The surface this nanobody covers is mostly helical, with a stretch of loop alongside, and it mixes exposed hydrophobic side chains with charged ones, many of them acidic. It belongs to a TfoX/Sxy family protein from Candidatus Comchoanobacteraceae, and the sequence shown may be just one domain. Every structure and binding outcome here is a computer prediction rather than a measurement.

Target sequence: MDRQETISQLKKIKNIGPAMAKKLYDAEIYRLEDLIKLGAEEAYIKIDESGGFCGIHHPAYLYALEGAIIDCGWKDLPQERKHELKAFAARL

Starting nanobody: EVQLVESGGGLVQPGGSLRLSCAASGFTFSSYLMSWVRQAPGKGLEWVSYIGVSGKLINYADSVKGRFTISRDNSKNTLYLQMNSLRAEDTASYYCARFSTRRAAYDVWGQGTLVTVSS

Co-folded model of the target and the binder:
């Protein structure tokens, strides 16, 4: 599958818009199963290492990735998990 | 106590159907992606299907697409697998598993229910 088709498929994932789909592709994350195997934290690190966040870190990106994995809106994650992800982001 | 308990396995002829259930307790079932994983006698684990928390995100192994249907009822804390058009190669112990996003791995497993497809 080429870049444009891969990005189009990534955009179908919950919480994943055009910008995040491009970031995922550039970090060599091409499908939902890749994201599931990495987990939100490791996927976030891969995007950051590829330059995808341009040094700008916000916990909402982690919430979006977590919700994509479990099929949950990023605002609706369990509060305890949100706190964990926010703490993770703060340590970067 | 976190538990997953499968039921519904048995002996069935090729072409037959079975419905497996997995009763969850001791955790917030509706917050977890859930899967069915099977193990044929003398073989390794083979992932079968997963379902997201809302029931909308569903995927299947190619070997079962079109024949198996995963579903969940969050009000009953129960995961299901409807198995149609069963084949001898579907003979396996079927396990219900909870996915941990913290570990990126399945962290709670049931004891399995045996499905035997034999003529």
């Amino acid at each position: 599958m080429d870049r444009q088709e891969t990005i189009s498929q990534l955009k179908k994932i919950k919480n994943i818009g055009p910008a995040m789909a491009k970031k995922l592709y550039d970090a060599e994350i091409y499908r939902l199963e890749d994201l599931i195997k990495l987990g939100a934290e490791e996927a976030y690190i891969k995007i950051d290492e590829s330059g995808g966040f341009c040094g700008i870190h916000h916990p909402a990106y982690l919430y979006a990735l977590e919700g994509a994995i479990i099929d949950c809106g990023w605002k609706d994650l369990p509060q305890e998990r949100k706190h964990e992800l926010k703490a993770f982001a703060a340590r970067l | 106590e976190v538990q997953l308990v499968e039921s519904g396995g048995g002996l069935v002829q090729p072409g037959g159907s079975l419905r497996l259930s997995c009763a969850a307790s001791g955790f917030t079932f509706s917050s977890y992606l859930m899967s069915w994983v099977r193990q044929a006698p003398g073989k390794g684990l083979e992932w079968v299907s997963y379902i997201g928390v809302s029931g909308k995100l569903i995927n299947y192994a190619d070997s079962v697409k079109g024949r198996f249907t995963i579903s969940r009822d969050n009000s009953k804390n129960t995961l299901y697998l409807q198995m149609n058009s069963l084949r001898a190669e579907d003979t396996a112990s079927y396990y219900c598993a909870r996915f941990s996003t913290r570990r990126a791995a399945y962290d709670v497993w049931g004891q399995g229910t045996l499905v035997t497809v034999s003529s």

Residues are numbered sequentially along each chain, without an antibody numbering scheme. In the starting model, the binder's Tyr50 and Asn59 hydrogen-bond to target Glu33, while its Tyr50 and Phe99 rest against target Ile36. Binder Leu33, in CDR1, leans on target Ile70. The binder's Val53, Ser54 and Leu57, in CDR2, gather around the target stretch from Ile70 to Cys72, and its Thr101 and Arg102, in CDR3, reach target Glu66 and Glu84 respectively. Each variant is built on the best design so far, the incumbent, and compared with it.

Under R102K, the interface with the target is predicted to become far weaker. The binder's Arg102 forms a salt bridge with target Glu84 and lies against target Arg81, despite their like charges. With lysine, the model finds no reliable placement for the binder. Lysine keeps the positive charge, so charge alone appears insufficient. Arginine's flat guanidinium group can donate hydrogen bonds in several directions and stack against another arginine, which may suit this spot.

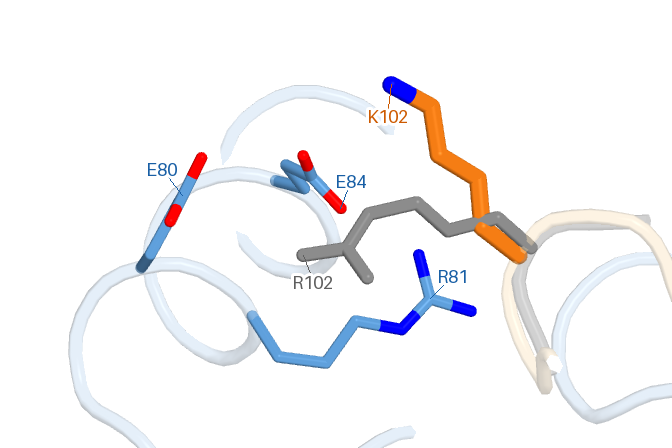
R102K near target Glu80, Arg81 and Glu84, with the old side chain in gray, the new one in orange and target residues in blue. Each close-up shows one of several predicted models, with close polar atoms joined by dashes; a bond that most other predictions lack is treated as absent in the text.

The Y50V/V53T/L57P variant is likely to bind the target far less avidly than the incumbent. Besides Tyr50's hold on target Glu33 and Ile36, these swaps disturb binder Val53, which pairs backbone to backbone with target Ile70 and touches Cys72, and binder Leu57, which contacts target Leu32 and bonds to Asp71 through its backbone. No dependable complex emerges. Valine lacks tyrosine's hydroxyl, threonine adds polarity, and proline has no backbone NH, so any of them could be responsible.

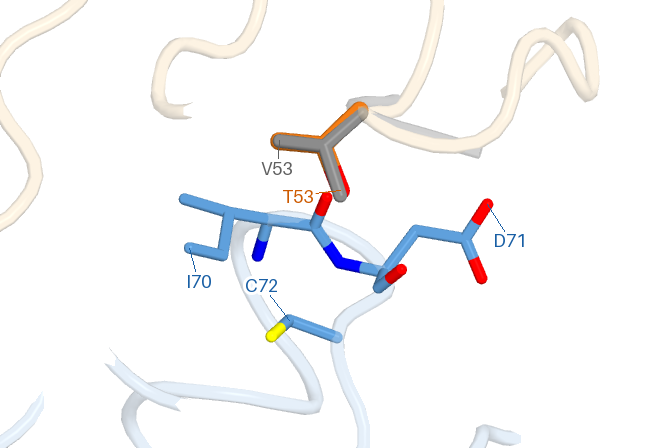
V53T beside target Ile70, Asp71 and Cys72, with the variant overlaid on the earlier design's pose.

With R102S, predicted binding weakens sharply, and the binder's position becomes uncertain. Serine is neutral and much shorter than arginine, so it can form no salt bridge with target Glu84 and offers little surface to target Arg81. It does remove the like-charge pairing with Arg81, but any relief seems small beside what is lost.

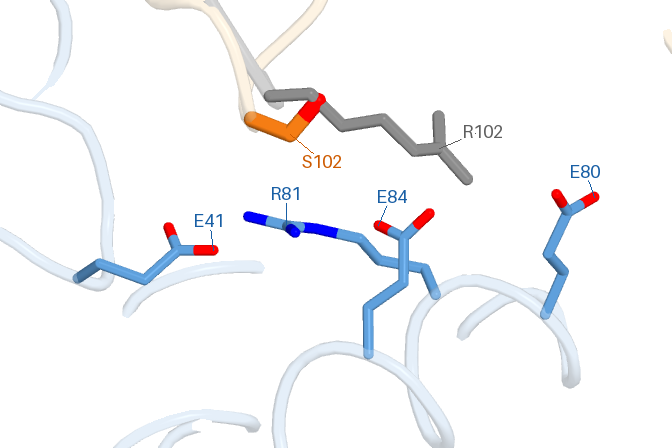
R102S with target Glu41, Glu80, Arg81 and Glu84.

Relative to the incumbent, T101I is predicted to strongly disfavor complex formation. The binder's Thr101 nestles against target Glu66 and hydrogen-bonds to it, whereas the isoleucine variant has no trustworthy docked arrangement. Isoleucine keeps threonine's branched shape but is larger and has no hydroxyl. A plausible cost is that the Glu66 carboxylate would face hydrocarbon in place of a hydrogen-bond donor.

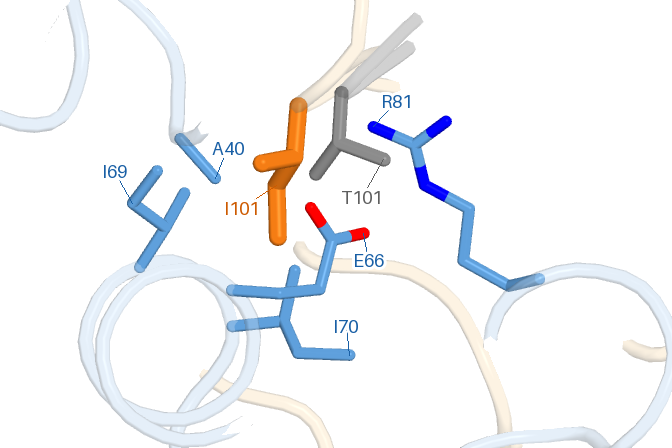
T101I among target Glu66, Ile69, Ile70 and Arg81, superimposed on the earlier design's pose.

The T101S variant has been weighed against the incumbent, and its predicted binding is judged far worse. Serine retains a hydroxyl that could in principle reach target Glu66, yet the model cannot settle on a complex. Threonine's methyl group may fill space and help orient that hydroxyl. Together with the isoleucine result, this suggests that the position needs both the donor and the compact branched shape.

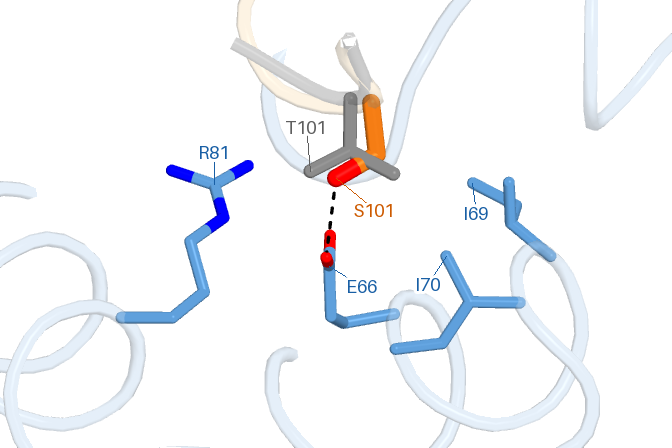
T101S with target Glu66, Ile69, Ile70 and Arg81.

Once R102Y is introduced, the binder is expected to hold the target much more loosely. Tyrosine offers a large flat surface that might lie against target Arg81, but it has no positive charge for target Glu84, and no convincing binding mode is found. Bulk and flatness without the charge seem to serve no better than lysine's charge without the shape.

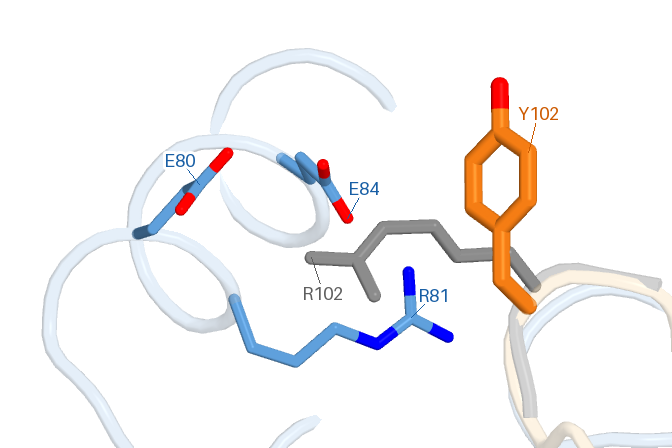
R102Y near target Glu80, Arg81 and Glu84.

Under F99W, the modelled interface becomes stronger, and this variant takes over as the incumbent. The binder's Phe99 sits against target Ile36, and Trp99 keeps the same partner. With no new partner to explain the gain, a reasonable inference is that the broader indole ring covers the hydrophobic side chain more fully. A swap can thus help by refining a contact that already exists.

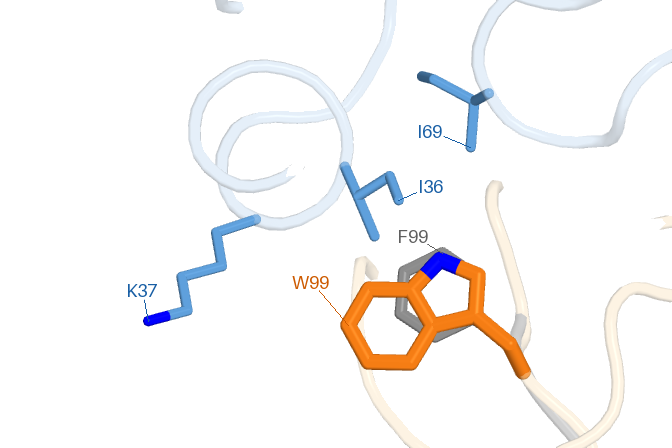
F99W beside target Ile36, Lys37 and Ile69.

The L33D/G52P/S54K variant is likely to bind far less avidly than the incumbent, which now carries Trp99. In that design, binder Leu33 only grazes target Ile36 and Ile69, Gly52 brushes target Ile70 and Asp71, and Ser54 hydrogen-bonds to Asp71. The variant cannot be placed with confidence. Aspartate brings charge toward hydrophobic residues, proline restricts the CDR2 backbone, and lysine replaces a short donor with a long flexible one. Their separate effects remain unknown.

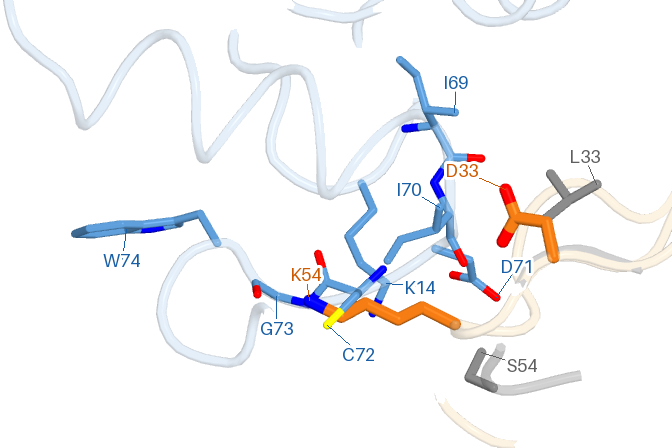
L33D and S54K near target Lys14, Ile69, Ile70 and Asp71, laid over the earlier design's pose.

With Y50V alone, computed binding drops steeply and no well-defined complex remains. The binder's Tyr50 serves two neighboring needs, with its hydroxyl bonding to target Glu33 and its ring meeting target Ile36. Valine cannot make that bond and is probably too short to replace the ring. This swap might suffice to explain the earlier Y50V/V53T/L57P result, although that does not show its companions to be harmless.

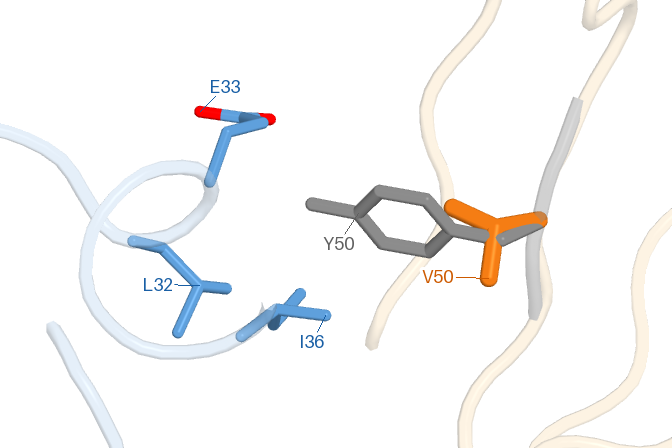
Y50V with target Leu32, Glu33 and Ile36, placed on the earlier design's pose.

Relative to the incumbent, W99N/T101S/A104G appears in the model to disfavor complex formation heavily. It removes the binder's aromatic cover over target Ile36, alters the threonine that bonds to target Glu66, and trims Ala104, which lightly touches the target from Ile36 to Gly39. The binding geometry is left unresolved. Since T101S was already very damaging by itself, little can be concluded about the other two swaps.

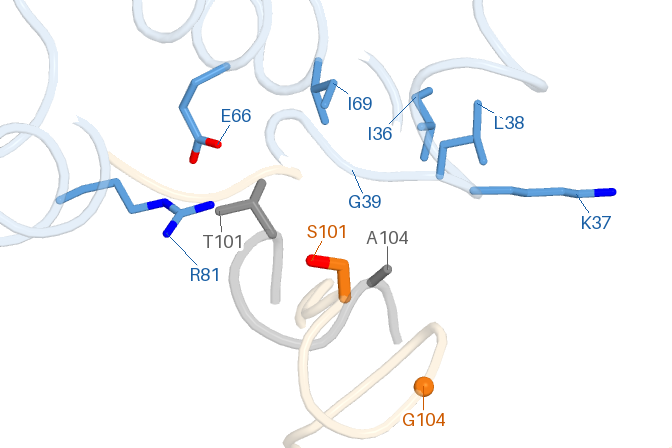
T101S and A104G near target Ile36, Lys37, Leu38 and Glu66, overlaid on the earlier design's pose.

The K56N/L57N/A104V variant, set against the incumbent, is judged better in predicted binding, and all three swaps are carried forward. Binder Lys56 hardly met target Asp71, whereas Asn56 lies against it and forms a backbone hydrogen bond. Asn57 preserves leucine's contacts with target Leu32 and Asp71 while adding hydrogen bonds to the backbone of target Ala68 and Ile69. Val104 turns alanine's glancing touch into firm contact with target Lys37 and Leu38.

Nearby, binder Val53 now meets target Asp71, and Ser54 trades its original bond to that residue for ones involving backbone atoms. Asparagine's amide suits exposed backbone groups, and valine supplies extra hydrophobic surface, so both regions may contribute, but no single swap can be credited.

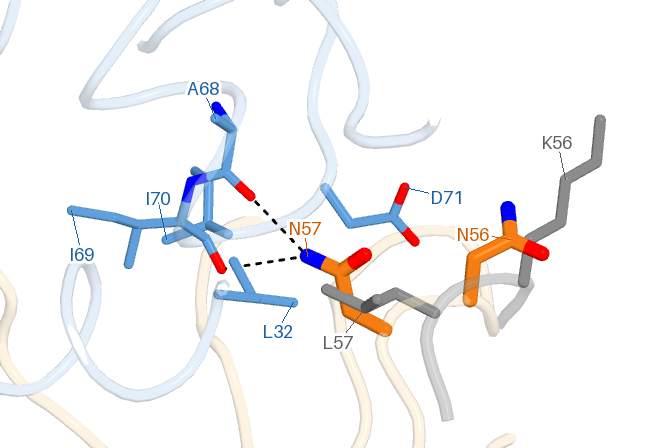
L57N and K56N with target Leu32, Ala68, Ile69, Ile70 and Asp71.

Once S100D is adopted, the binder is predicted to grip the target more tightly, making this the new incumbent. Neither serine nor aspartate at binder position 100 has a steady contact with the target, and binder Asn57 actually loses its bond to the backbone of target Ile69. The contacts therefore do not explain the gain. An effect on the shape of CDR3 is possible but speculative.

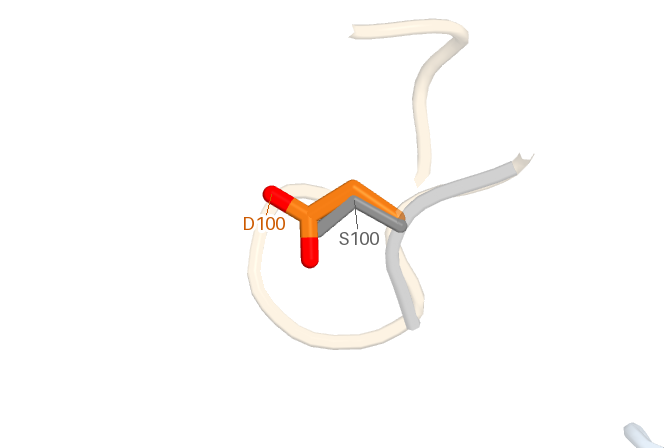
S100D, with no target residue close enough to be drawn.

Under G52S, the interface is expected to become weaker. Binder Gly52 only skims target Ile70 and Asp71, while Ser52 presses against Asp71 and hydrogen-bonds to it. However, binder Ser54 and Gly55 lose their backbone bonds to Asp71, and Val53 loses contact with target Cys72. The added side chain seems to disturb the fit of the surrounding loop, a reminder that a new hydrogen bond can cost more than it brings.

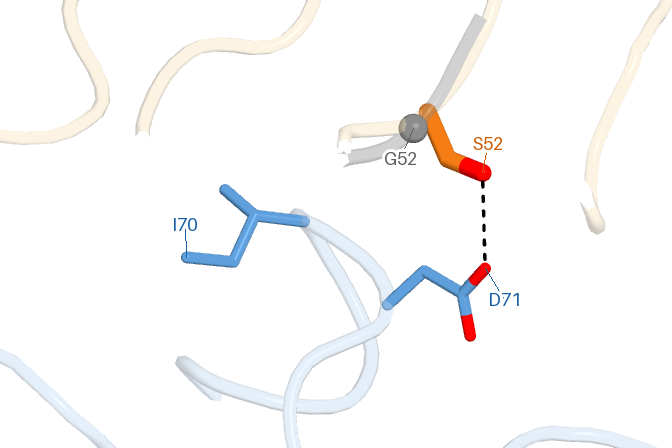
G52S beside target Ile70 and Asp71.

The R102V variant is likely to bind much less avidly than the incumbent. Here the binder's Arg102 lies against both Arg81 and Glu84 of the target and still forms its salt bridge with the latter. Short, nonpolar valine offers neither reach nor charge, and the model gives no credible docking. The gains made elsewhere apparently do not make the arginine dispensable.

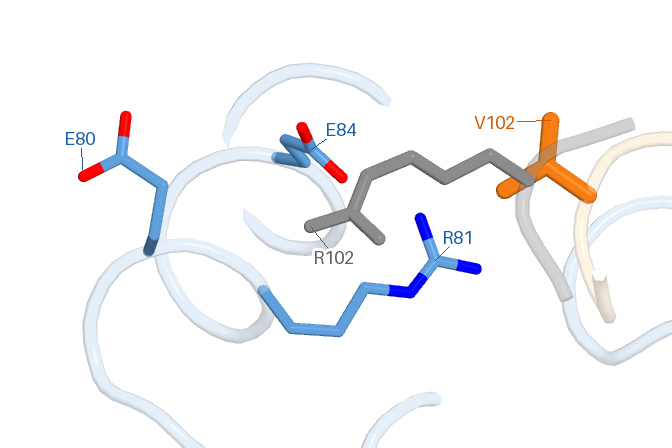
R102V near target Glu80, Arg81 and Glu84.

With T101D, binding is predicted to weaken greatly, and the binder's placement is again in doubt. Aspartate replaces the hydroxyl that bonds to target Glu66 with a carboxylate, which would probably repel it. Like isoleucine and serine, it lacks threonine's combination of a donor and a small branched side chain.

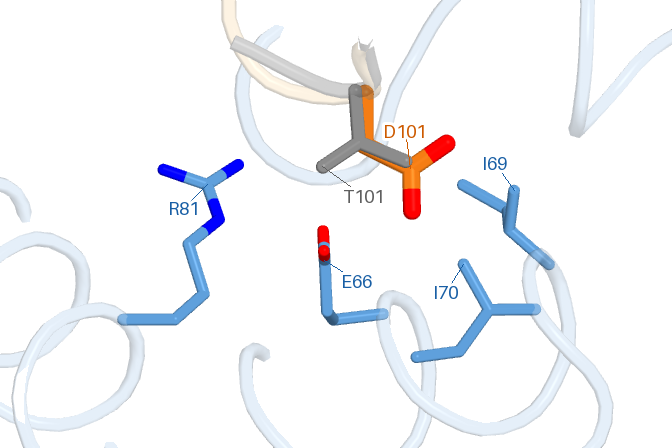
T101D among target Glu66, Ile69, Ile70 and Arg81, superimposed on the earlier design's pose.

Relative to the incumbent, R102T is computed to make complex formation far less favorable, with no secure fit to the target. Threonine suits the neighboring binder position, but here it is presumably too short to follow target Arg81 and cannot pair by charge with Glu84. All the replacements tried point toward arginine's length, charge and flat tip working together.

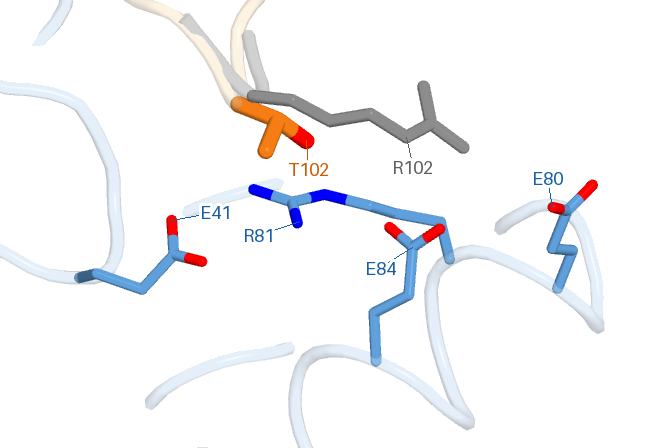
R102T with target Glu41, Glu80, Arg81 and Glu84, laid over the earlier design's pose.

The S54G variant, compared with the incumbent, is judged about equivalent in predicted binding, so serine stays. Glycine keeps the bond from the binder's backbone to target Asp71 but gives up serine's bond to that residue's backbone. Meanwhile, binder Asn57 regains its bond to the backbone of target Ile69 and loses a backbone bond to Asp71. These changes may roughly cancel, suggesting that the serine side chain matters little in this setting.

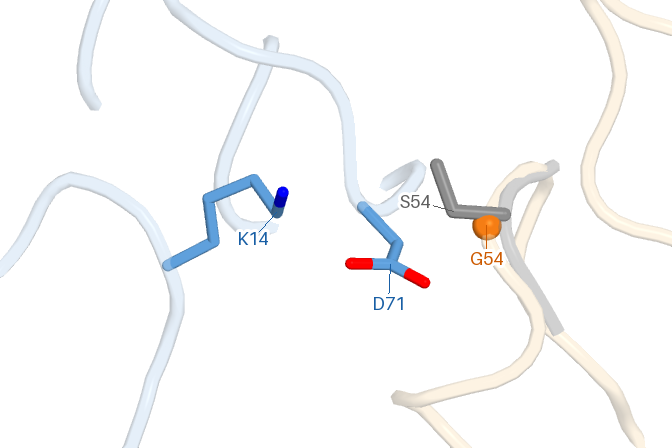
S54G near target Lys14 and Asp71.

The best design overall carries K56N/L57N/F99W/S100D/A104V. It is predicted to bind far better than the starting nanobody, and its interface is modelled with confidence.

Final nanobody: EVQLVESGGGLVQPGGSLRLSCAASGFTFSSYLMSWVRQAPGKGLEWVSYIGVSGNNINYADSVKGRFTISRDNSKNTLYLQMNSLRAEDTASYYCARWDTRRVAYDVWGQGTLVTVSS

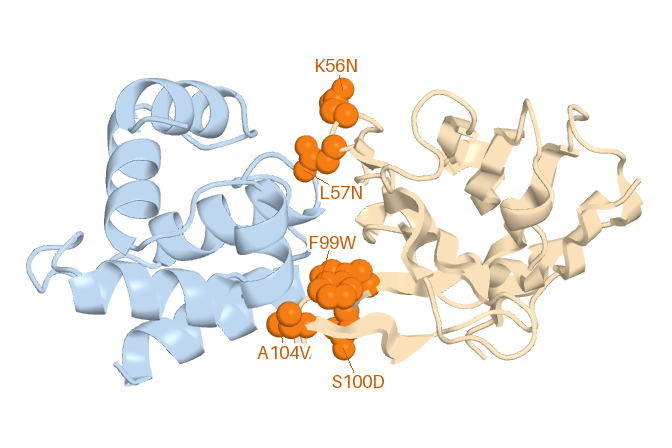
The whole final complex, with the target in pale blue, the binder in pale orange and the side chains that differ from the start as orange spheres.

For this target, the predictions favor keeping three binder anchors: Arg102 against target Arg81 and Glu84, Thr101 at target Glu66, and Tyr50 spanning target Glu33 and Ile36, with binder Asn59 also bonding to Glu33. They favor a large aromatic at binder position 99, tryptophan over phenylalanine, to cover target Ile36. Around target Ile70 and Asp71, they favor a close-fitting CDR2 that bonds largely through its backbone, with Val53 in place, glycine at 52 and either serine or glycine at 54. Binder Asn56, Asn57 and Val104 are supported as a set, the asparagines meeting the Asp71 region and the valine meeting target Lys37 and Leu38, while Asp100 helps for reasons the contacts leave open. The predictions argue against even conservative swaps at binder positions 101 and 102, an acid facing target Glu66, shrinking Tyr50, and buying a new hydrogen bond at the expense of the CDR2 backbone's fit.